Engineer: The binder covers a patch of strands and neighboring loops on a cupin type-2 domain-containing protein from Bacillota.

The target sequence is: MAFIEPNPIQATNKADGNGTITIVKLLTPAELDGKCDMYAKVIIPPLCSIGVHEHHGNTETYHILSGTALYNDNGQEVTIGAGTTTFCPDGEKHGIANPSKTEDLVFMALIIKK

The starting minibinder, 89 residues long, is our working design: GRRRSAAARRALARIIRALLRGDEDRALALLVEFDERHGRVSAEEWAEIREAARESDSPPIHYAYLRIPFRLQPVRERKARARGLRRSF

In silico complex, binder last:
């Protein structure tokens, strides 16, 4: 068993979203072992977002840890909060925005390869 | 970034006013036109708009600003497909 240092990176306008978000990668490619593309904690500051994007050859799950999200599921919008898990299948689209003026939106993101 | 032309600055001002008024349909139309004539609104310009939205008390302003990425993306994707370009991700 090893302890892995988190690797935070920033992305600006990810998938044509707004603002700069932080993606804290929790596993390196070695630990992902060719099975997942990413396991990360994502921090979306107030009024920032990830735009709607389609998954190809993988799926994506978000699990909301704190804050409120405006989540886009194939064009249908829903407000979700902590404890909610979303799943975007291969070939489908999703996006996520933080409607709060003051609080970060924080969620876990898991991308599983097909 | 690089300086905008006077025409681009006027177009940006129209976009900003529509977003701050919560006029989502007009903001979308103006952004599509801006993409075609002037290229995309820059990250720095979006940061200015975000700060204005943060300072506003009006919920309609919040909805237009937050919803625009969800509405603009499909339009951009349709245009990219017509040109044969593939999506990133």
């Amino acid at each position: 068993m090893a302890f892995i240092e988190p690797n935070p990176i920033q992305a600006t306008n990810k998938a044509d979203g707004n603002g700069t978000i932080t993606i804290v990668k929790l596993l390196t490619p070695a630990e992902l072992d060719g099975k997942c593309d990413m396991y990360a904690k994502v921090i979306i500051p107030p009024l920032c977002s990830i735009g709607v994007h389609e998954h190809h050859g993988n799926t994506e799950t978000y699990h909301i840890l704190s804050g409120t999200a405006l989540y886009n599921d194939n064009g249908q919008e829903v407000t979700i909060g902590a404890g909610t898990t979303t799943f975007c299948p291969d070939g489908e689209k999703h996006g996520i925005a933080n409607p709060s003026k003051t609080e970060d939106l924080v969620f876990m993101a898991l991308i599983i390869k097909k | 970034g690089r300086r905008r032309s006077a025409a681009a600055r006027r177009a940006l001002a129209r976009i900003i006013r529509a977003l701050l008024r919560g006029d989502e349909d007009r903001a979308l139309a103006l952004l599509v036109e801006f993409d075609e004539r002037h290229g995309r609104v820059s990250a720095e310009e979006w940061a200015e708009i975000r700060e204005a939205a943060r300072e506003s008390d009006s919920p309609p302003i919040h909805y237009a600003y937050l919803r625009i990425p969800f509405r603009l993306q499909p339009v951009r994707e349709r245009k990219a497909r017509a040109r044969g370009l593939r999506r990133s991700f």

Analyst: All structures and effects here are computed rather than measured, with each effect resting on a score for the modelled interface.

Engineer: What does R50Q+E77F do, on binder helices 3 and 4?

Analyst: Predicted affinity decreases sharply. In the working design, binder R50 lies against target L47 and C48, and binder E77 forms a salt bridge with target K93. The mutant has no reliable pose. It shortens one side chain and removes both charges, so the loss can't be assigned to either edit.

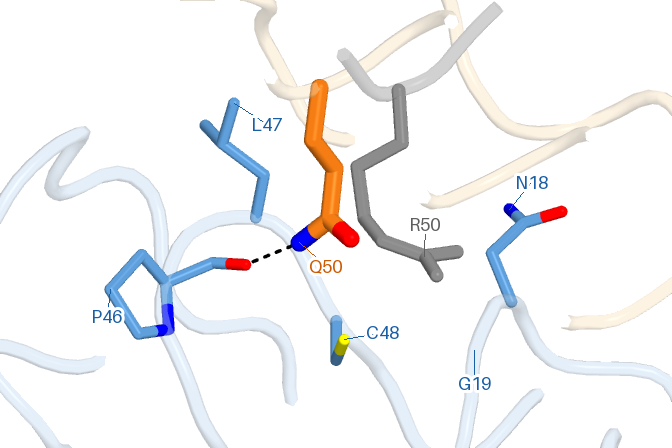
R50Q near target N18, L47 and C48, with the old side chain gray, the new one orange and target residues blue. In every panel, a dashed line is a polar contact in that particular model; the text follows the consensus of the predictions, so the two can differ.

Engineer: And F70R, on binder helix 4?

Analyst: It is computed to be highly unfavorable. Binder F70 covers a broad patch made of target V52, L70, N72, E77, G95, I96 and A97. With arginine, the binder can't be placed with confidence, probably because a flexible, charged chain is a poor substitute for a ring on this largely nonpolar surface.

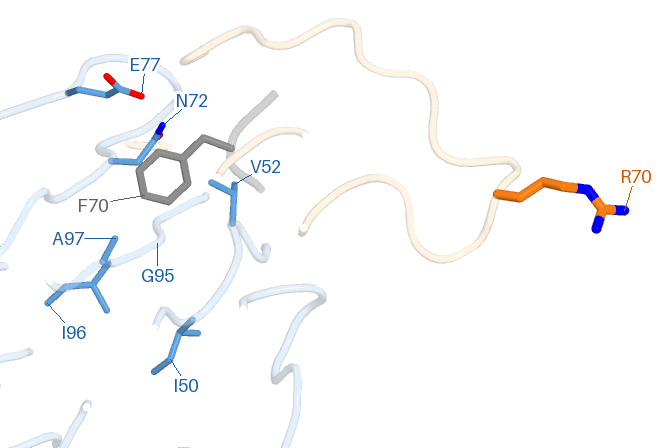
F70R laid onto the working design's pose, near target V52, N72, I96 and A97.

Engineer: How about R50Y+R67Q?

Analyst: Predicted binding is greatly reduced. Binder R67, on helix 4, rests against target E77 and pairs with its charge, which neutral glutamine can't do. The R50 packing changes too, however, and with no dependable pose this mutant alone can't separate the two effects.

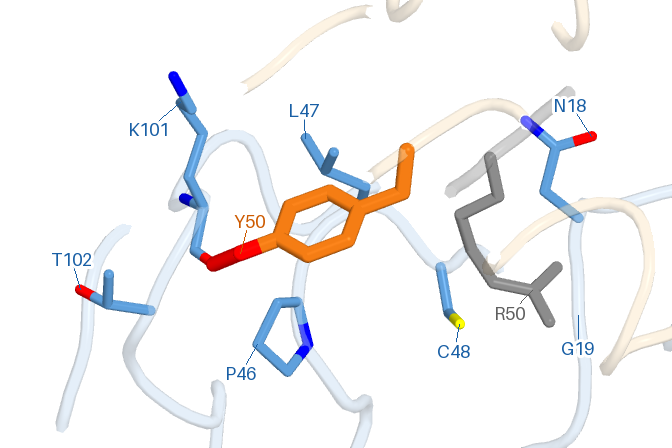
R50Y near target N18, L47, C48 and K101.

Engineer: What happens with S56Y, on binder helix 3?

Analyst: The mutant is far inferior by the score. Binder S56 hydrogen-bonds to target K101 through its backbone, which tyrosine could also do in principle. The added bulk may be the trouble, but the new pose is uncertain and the contacts don't settle it.

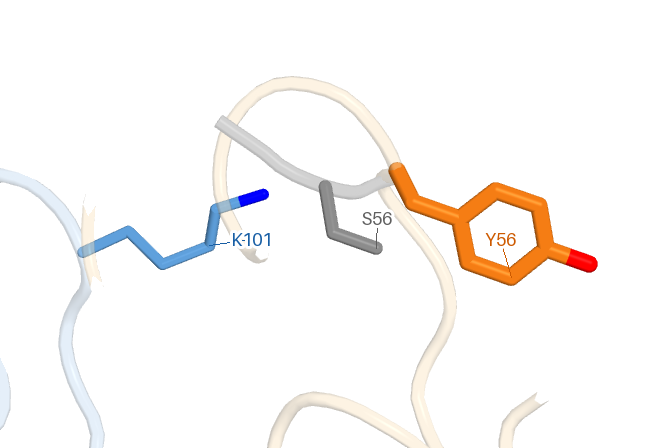
S56Y beside target K101.

Engineer: How does H62D fare, on binder helix 4?

Analyst: Predicted affinity decreases steeply. Binder H62 both leans on target K101 and hydrogen-bonds to it. An aspartate near a lysine sounds attractive, yet no clear binding mode emerges. I infer that opposite charge alone can't replace the histidine's reach and shape.

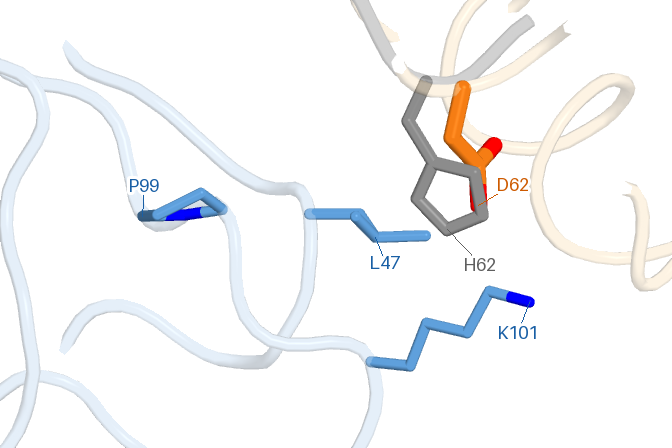
H62D overlaid on the working design's pose, with target L47, P99 and K101.

Engineer: What about Y65K, a turn further along?

Analyst: That edit is computed to be strongly unfavorable. Binder Y65 sits against target N18 and L47 and hydrogen-bonds to the L47 backbone. The mutant's contacts are unresolved, but lysine lacks the flat face that probably supports this packing.

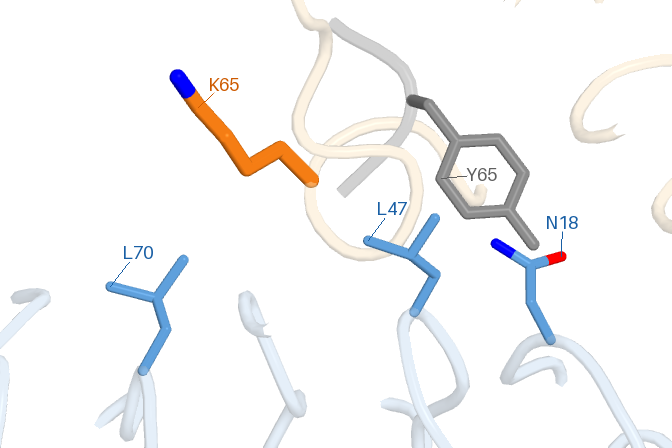
Y65K overlaid on the working design's pose, with target N18, L47 and L70.

Engineer: And Y65L at the same position?

Analyst: Predicted binding is again much reduced, with no trustworthy pose. Leucine brings no charge, so lysine's charge is unlikely to be the whole explanation. The surface at target N18 and L47 seems to prefer an aromatic ring to a branched aliphatic group.

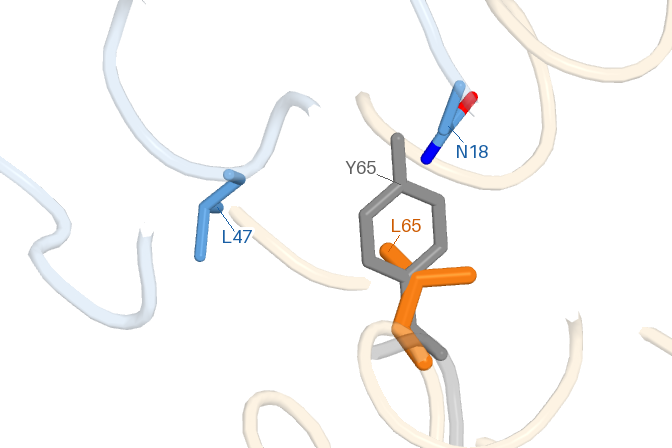
Y65L beside target N18 and L47.

Engineer: What comes of H62I+F89Y, which also changes the binder's C-terminal loop?

Analyst: It is markedly inferior by the score, and its placement is uncertain. Isoleucine can't make the side-chain hydrogen bond that H62 offers target K101. Tyrosine adds a hydroxyl to the ring that meets target A15 and H53. Either edit, or both, could be responsible.

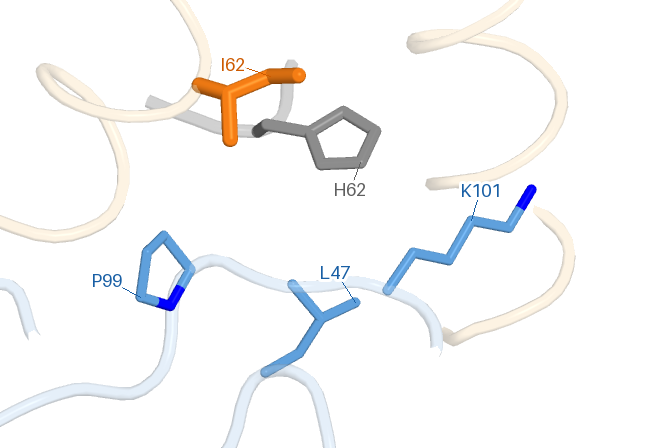
H62I near target L47, P99 and K101.

Engineer: What does L66K do, on binder helix 4?

Analyst: There is a large decrease in predicted affinity. Binder L66 nestles against target L47 and P99, both nonpolar. Lysine yields no reliable pose, plausibly because burying its charge there would be costly.

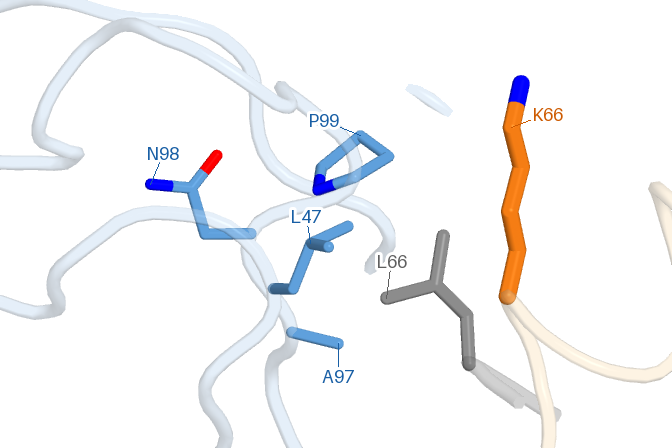
L66K near target L47, A97, N98 and P99.

Engineer: And R50Y by itself?

Analyst: Predicted binding is reduced, though less severely than with R50Y+R67Q. The pose is again uncertain, and a rigid ring may follow target L47 and C48 less well than arginine's flexible chain. The gap between the two mutants suggests that R67Q has its own cost, consistent with losing the salt bridge to target E77.

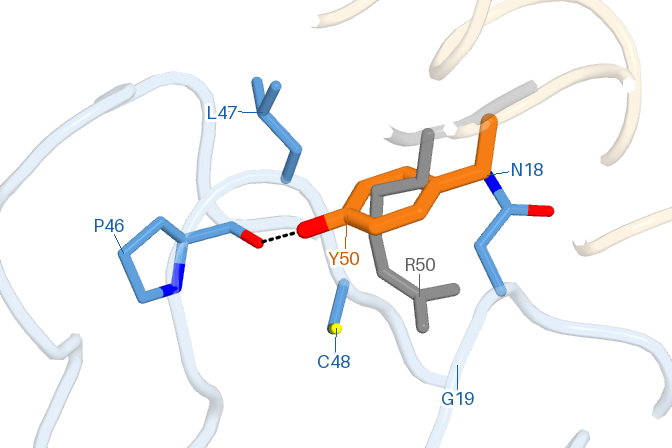
R50Y near target N18, P46, L47 and C48.

Engineer: How about A43S, on binder helix 3?

Analyst: It is computed to be unfavorable. Binder A43 only grazes target T12 and N13, and the mutant has no dependable pose, so the contacts don't explain the result. Serine's weaker preference for helices is one possibility.

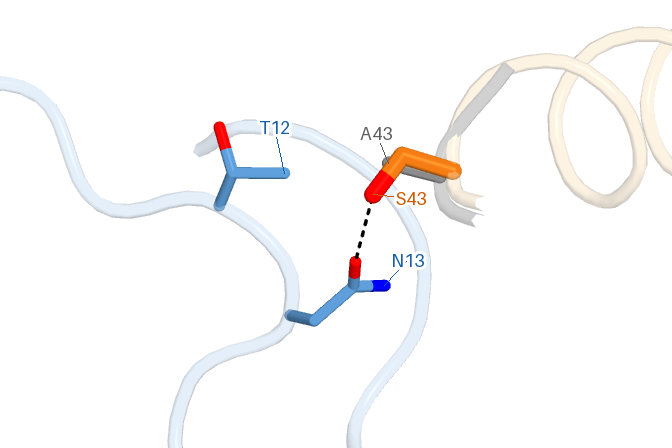
A43S beside target T12 and N13.

Engineer: What is the effect of L66Y?

Analyst: Predicted affinity decreases greatly, so the starting sequence remains the working design. No convincing pose replaces the leucine's fit against target L47 and P99. Taken with L66K, this suggests a site suited to a compact nonpolar side chain, with little tolerance for longer ones with polar tips.

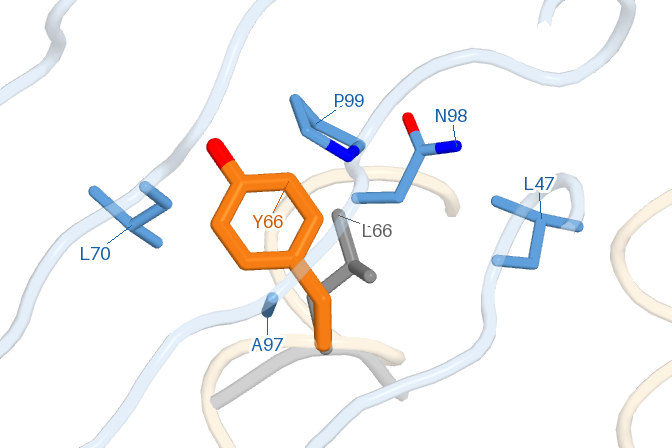
L66Y near target L47, L70, A97 and P99.

Engineer: How does F70W fare?

Analyst: Predicted binding is greatly improved, and this mutant becomes the working design. Binder W70 keeps most of phenylalanine's contacts, trades target G95 for G51, and adds a hydrogen bond to the backbone of target I50. The indole probably suits this patch because it combines a broad aromatic face with an NH donor, whereas arginine offers donors without the ring.

Contacts also shift elsewhere. Binder R54 now lies against target K101, binder D57 forms a salt bridge with that lysine, and binder Y63 meets target L70. Two hydrogen bonds disappear, from binder S56 to target K101 and from binder Y65 to the target L47 backbone.

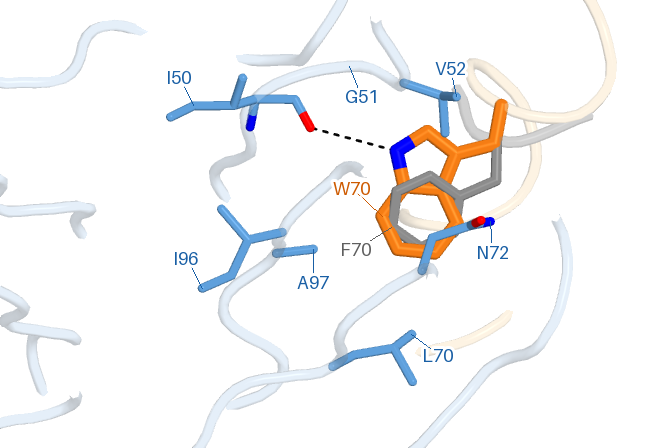
F70W among target I50, G51, V52, L70, N72, I96 and A97.

Engineer: On that background, what about R54Y+P69N, on helices 3 and 4?

Analyst: Predicted affinity increases, and both edits join the working design. Binder Y54 covers target L47 and K101 as arginine does, and its own backbone hydrogen-bonds to K101, in place of arginine's bond to the K101 backbone. Binder P69 simply touches target N18, while N69 contacts target G17 and N18 and hydrogen-bonds to N18 and the D16 backbone.

Meanwhile, binder R50 gains a bond to the target P46 backbone and leaves target C48, and binder W46 loses contact with target N18. Asparagine's amide plausibly suits this polar loop, and removing proline may relax the helix, but neither edit is isolated.

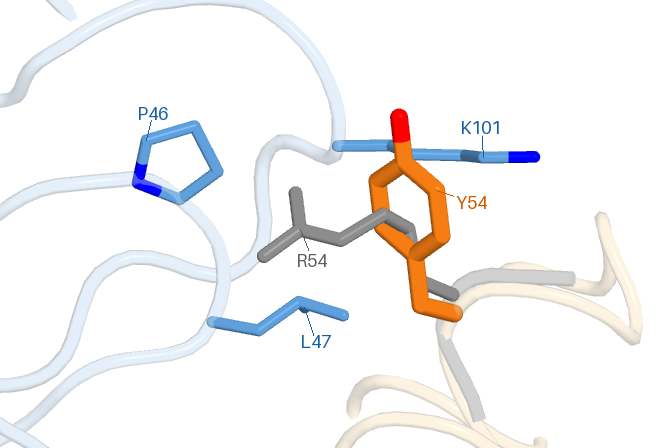
R54Y near target P46, L47 and K101.

Engineer: What does Y65P do?

Analyst: It is far inferior by the score and isn't kept. In the working design, binder Y65 hydrogen-bonds to target N18 and rests against N18 and L47. Proline removes the ring and probably distorts helix 4, and the mutant can't be positioned reliably.

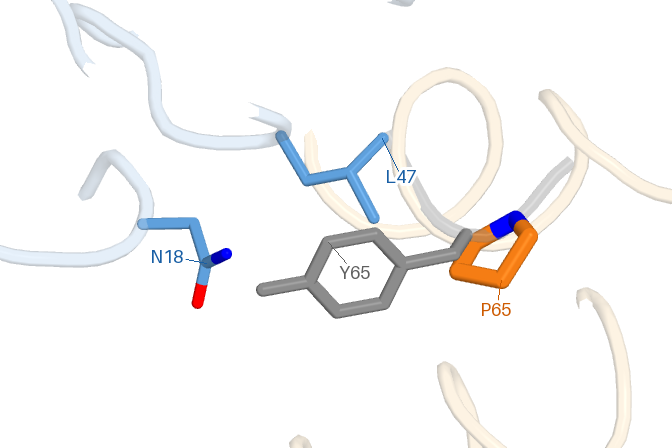
Y65P beside target N18 and L47.

Engineer: And Y65F?

Analyst: This edit is computed to be favorable and is carried forward. Binder F65 stays against target N18, giving up the hydrogen bond and the L47 contact. Binder R50 now hydrogen-bonds to target N18 instead of the P46 backbone and regains target C48. Binder N69 moves its bond from the target D16 backbone to that of G17 and no longer packs against N18.

Since lysine, leucine and proline all lower predicted affinity, the ring appears to be what matters. The hydroxyl is dispensable in this background, and its removal may free target N18 for binder R50.

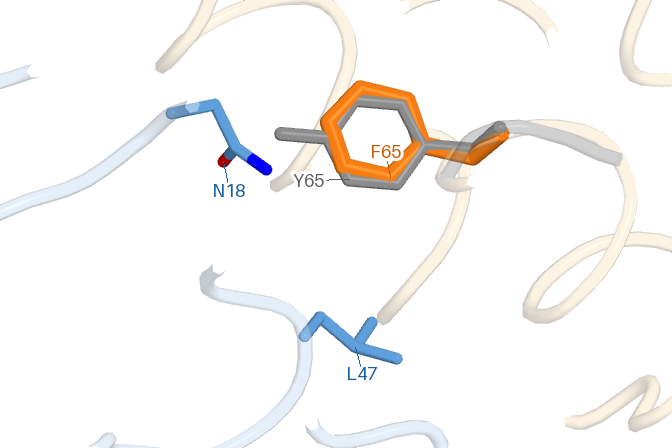
Y65F beside target N18 and L47.

Engineer: Which design ranks highest overall?

Analyst: The one carrying R54Y+Y65F+P69N+F70W. It has a confidently modelled interface and is far superior to the start by the score.

Its sequence is: GRRRSAAARRALARIIRALLRGDEDRALALLVEFDERHGRVSAEEWAEIREAAYESDSPPIHYAFLRINWRLQPVRERKARARGLRRSF

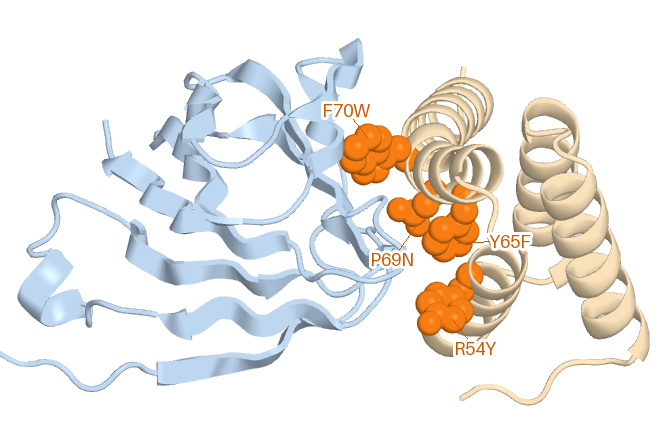
The whole final complex, with the target pale blue, the binder pale orange and the side chains that differ from the start as orange spheres.

Engineer: So what does this target want from a binder?

Analyst: The predictions favor a large aromatic anchor at binder position 70, with tryptophan the best of those tried, spreading over target V52, L70, I96 and A97 and bonding to the I50 backbone. Beside it, they favor leucine at 66 against target L47 and P99, and phenylalanine at 65 against target N18. Tyrosine at 54 and asparagine at 69 are supported only as a pair.

Around that core, the favored design keeps binder R50 along target N18, L47 and C48, and binder H62 against target K101. It also matches charges, pairing binder R40, D57 and R67 with target D16, K101 and E77 respectively, although only R67 among these is probed by an edit.

The predictions argue against arginine at binder position 70, lysine or tyrosine at 66, and losing the ring at 65. They also disfavor tyrosine at 50 or 56, serine at 43, and aspartate at 62, even with a target lysine next to it.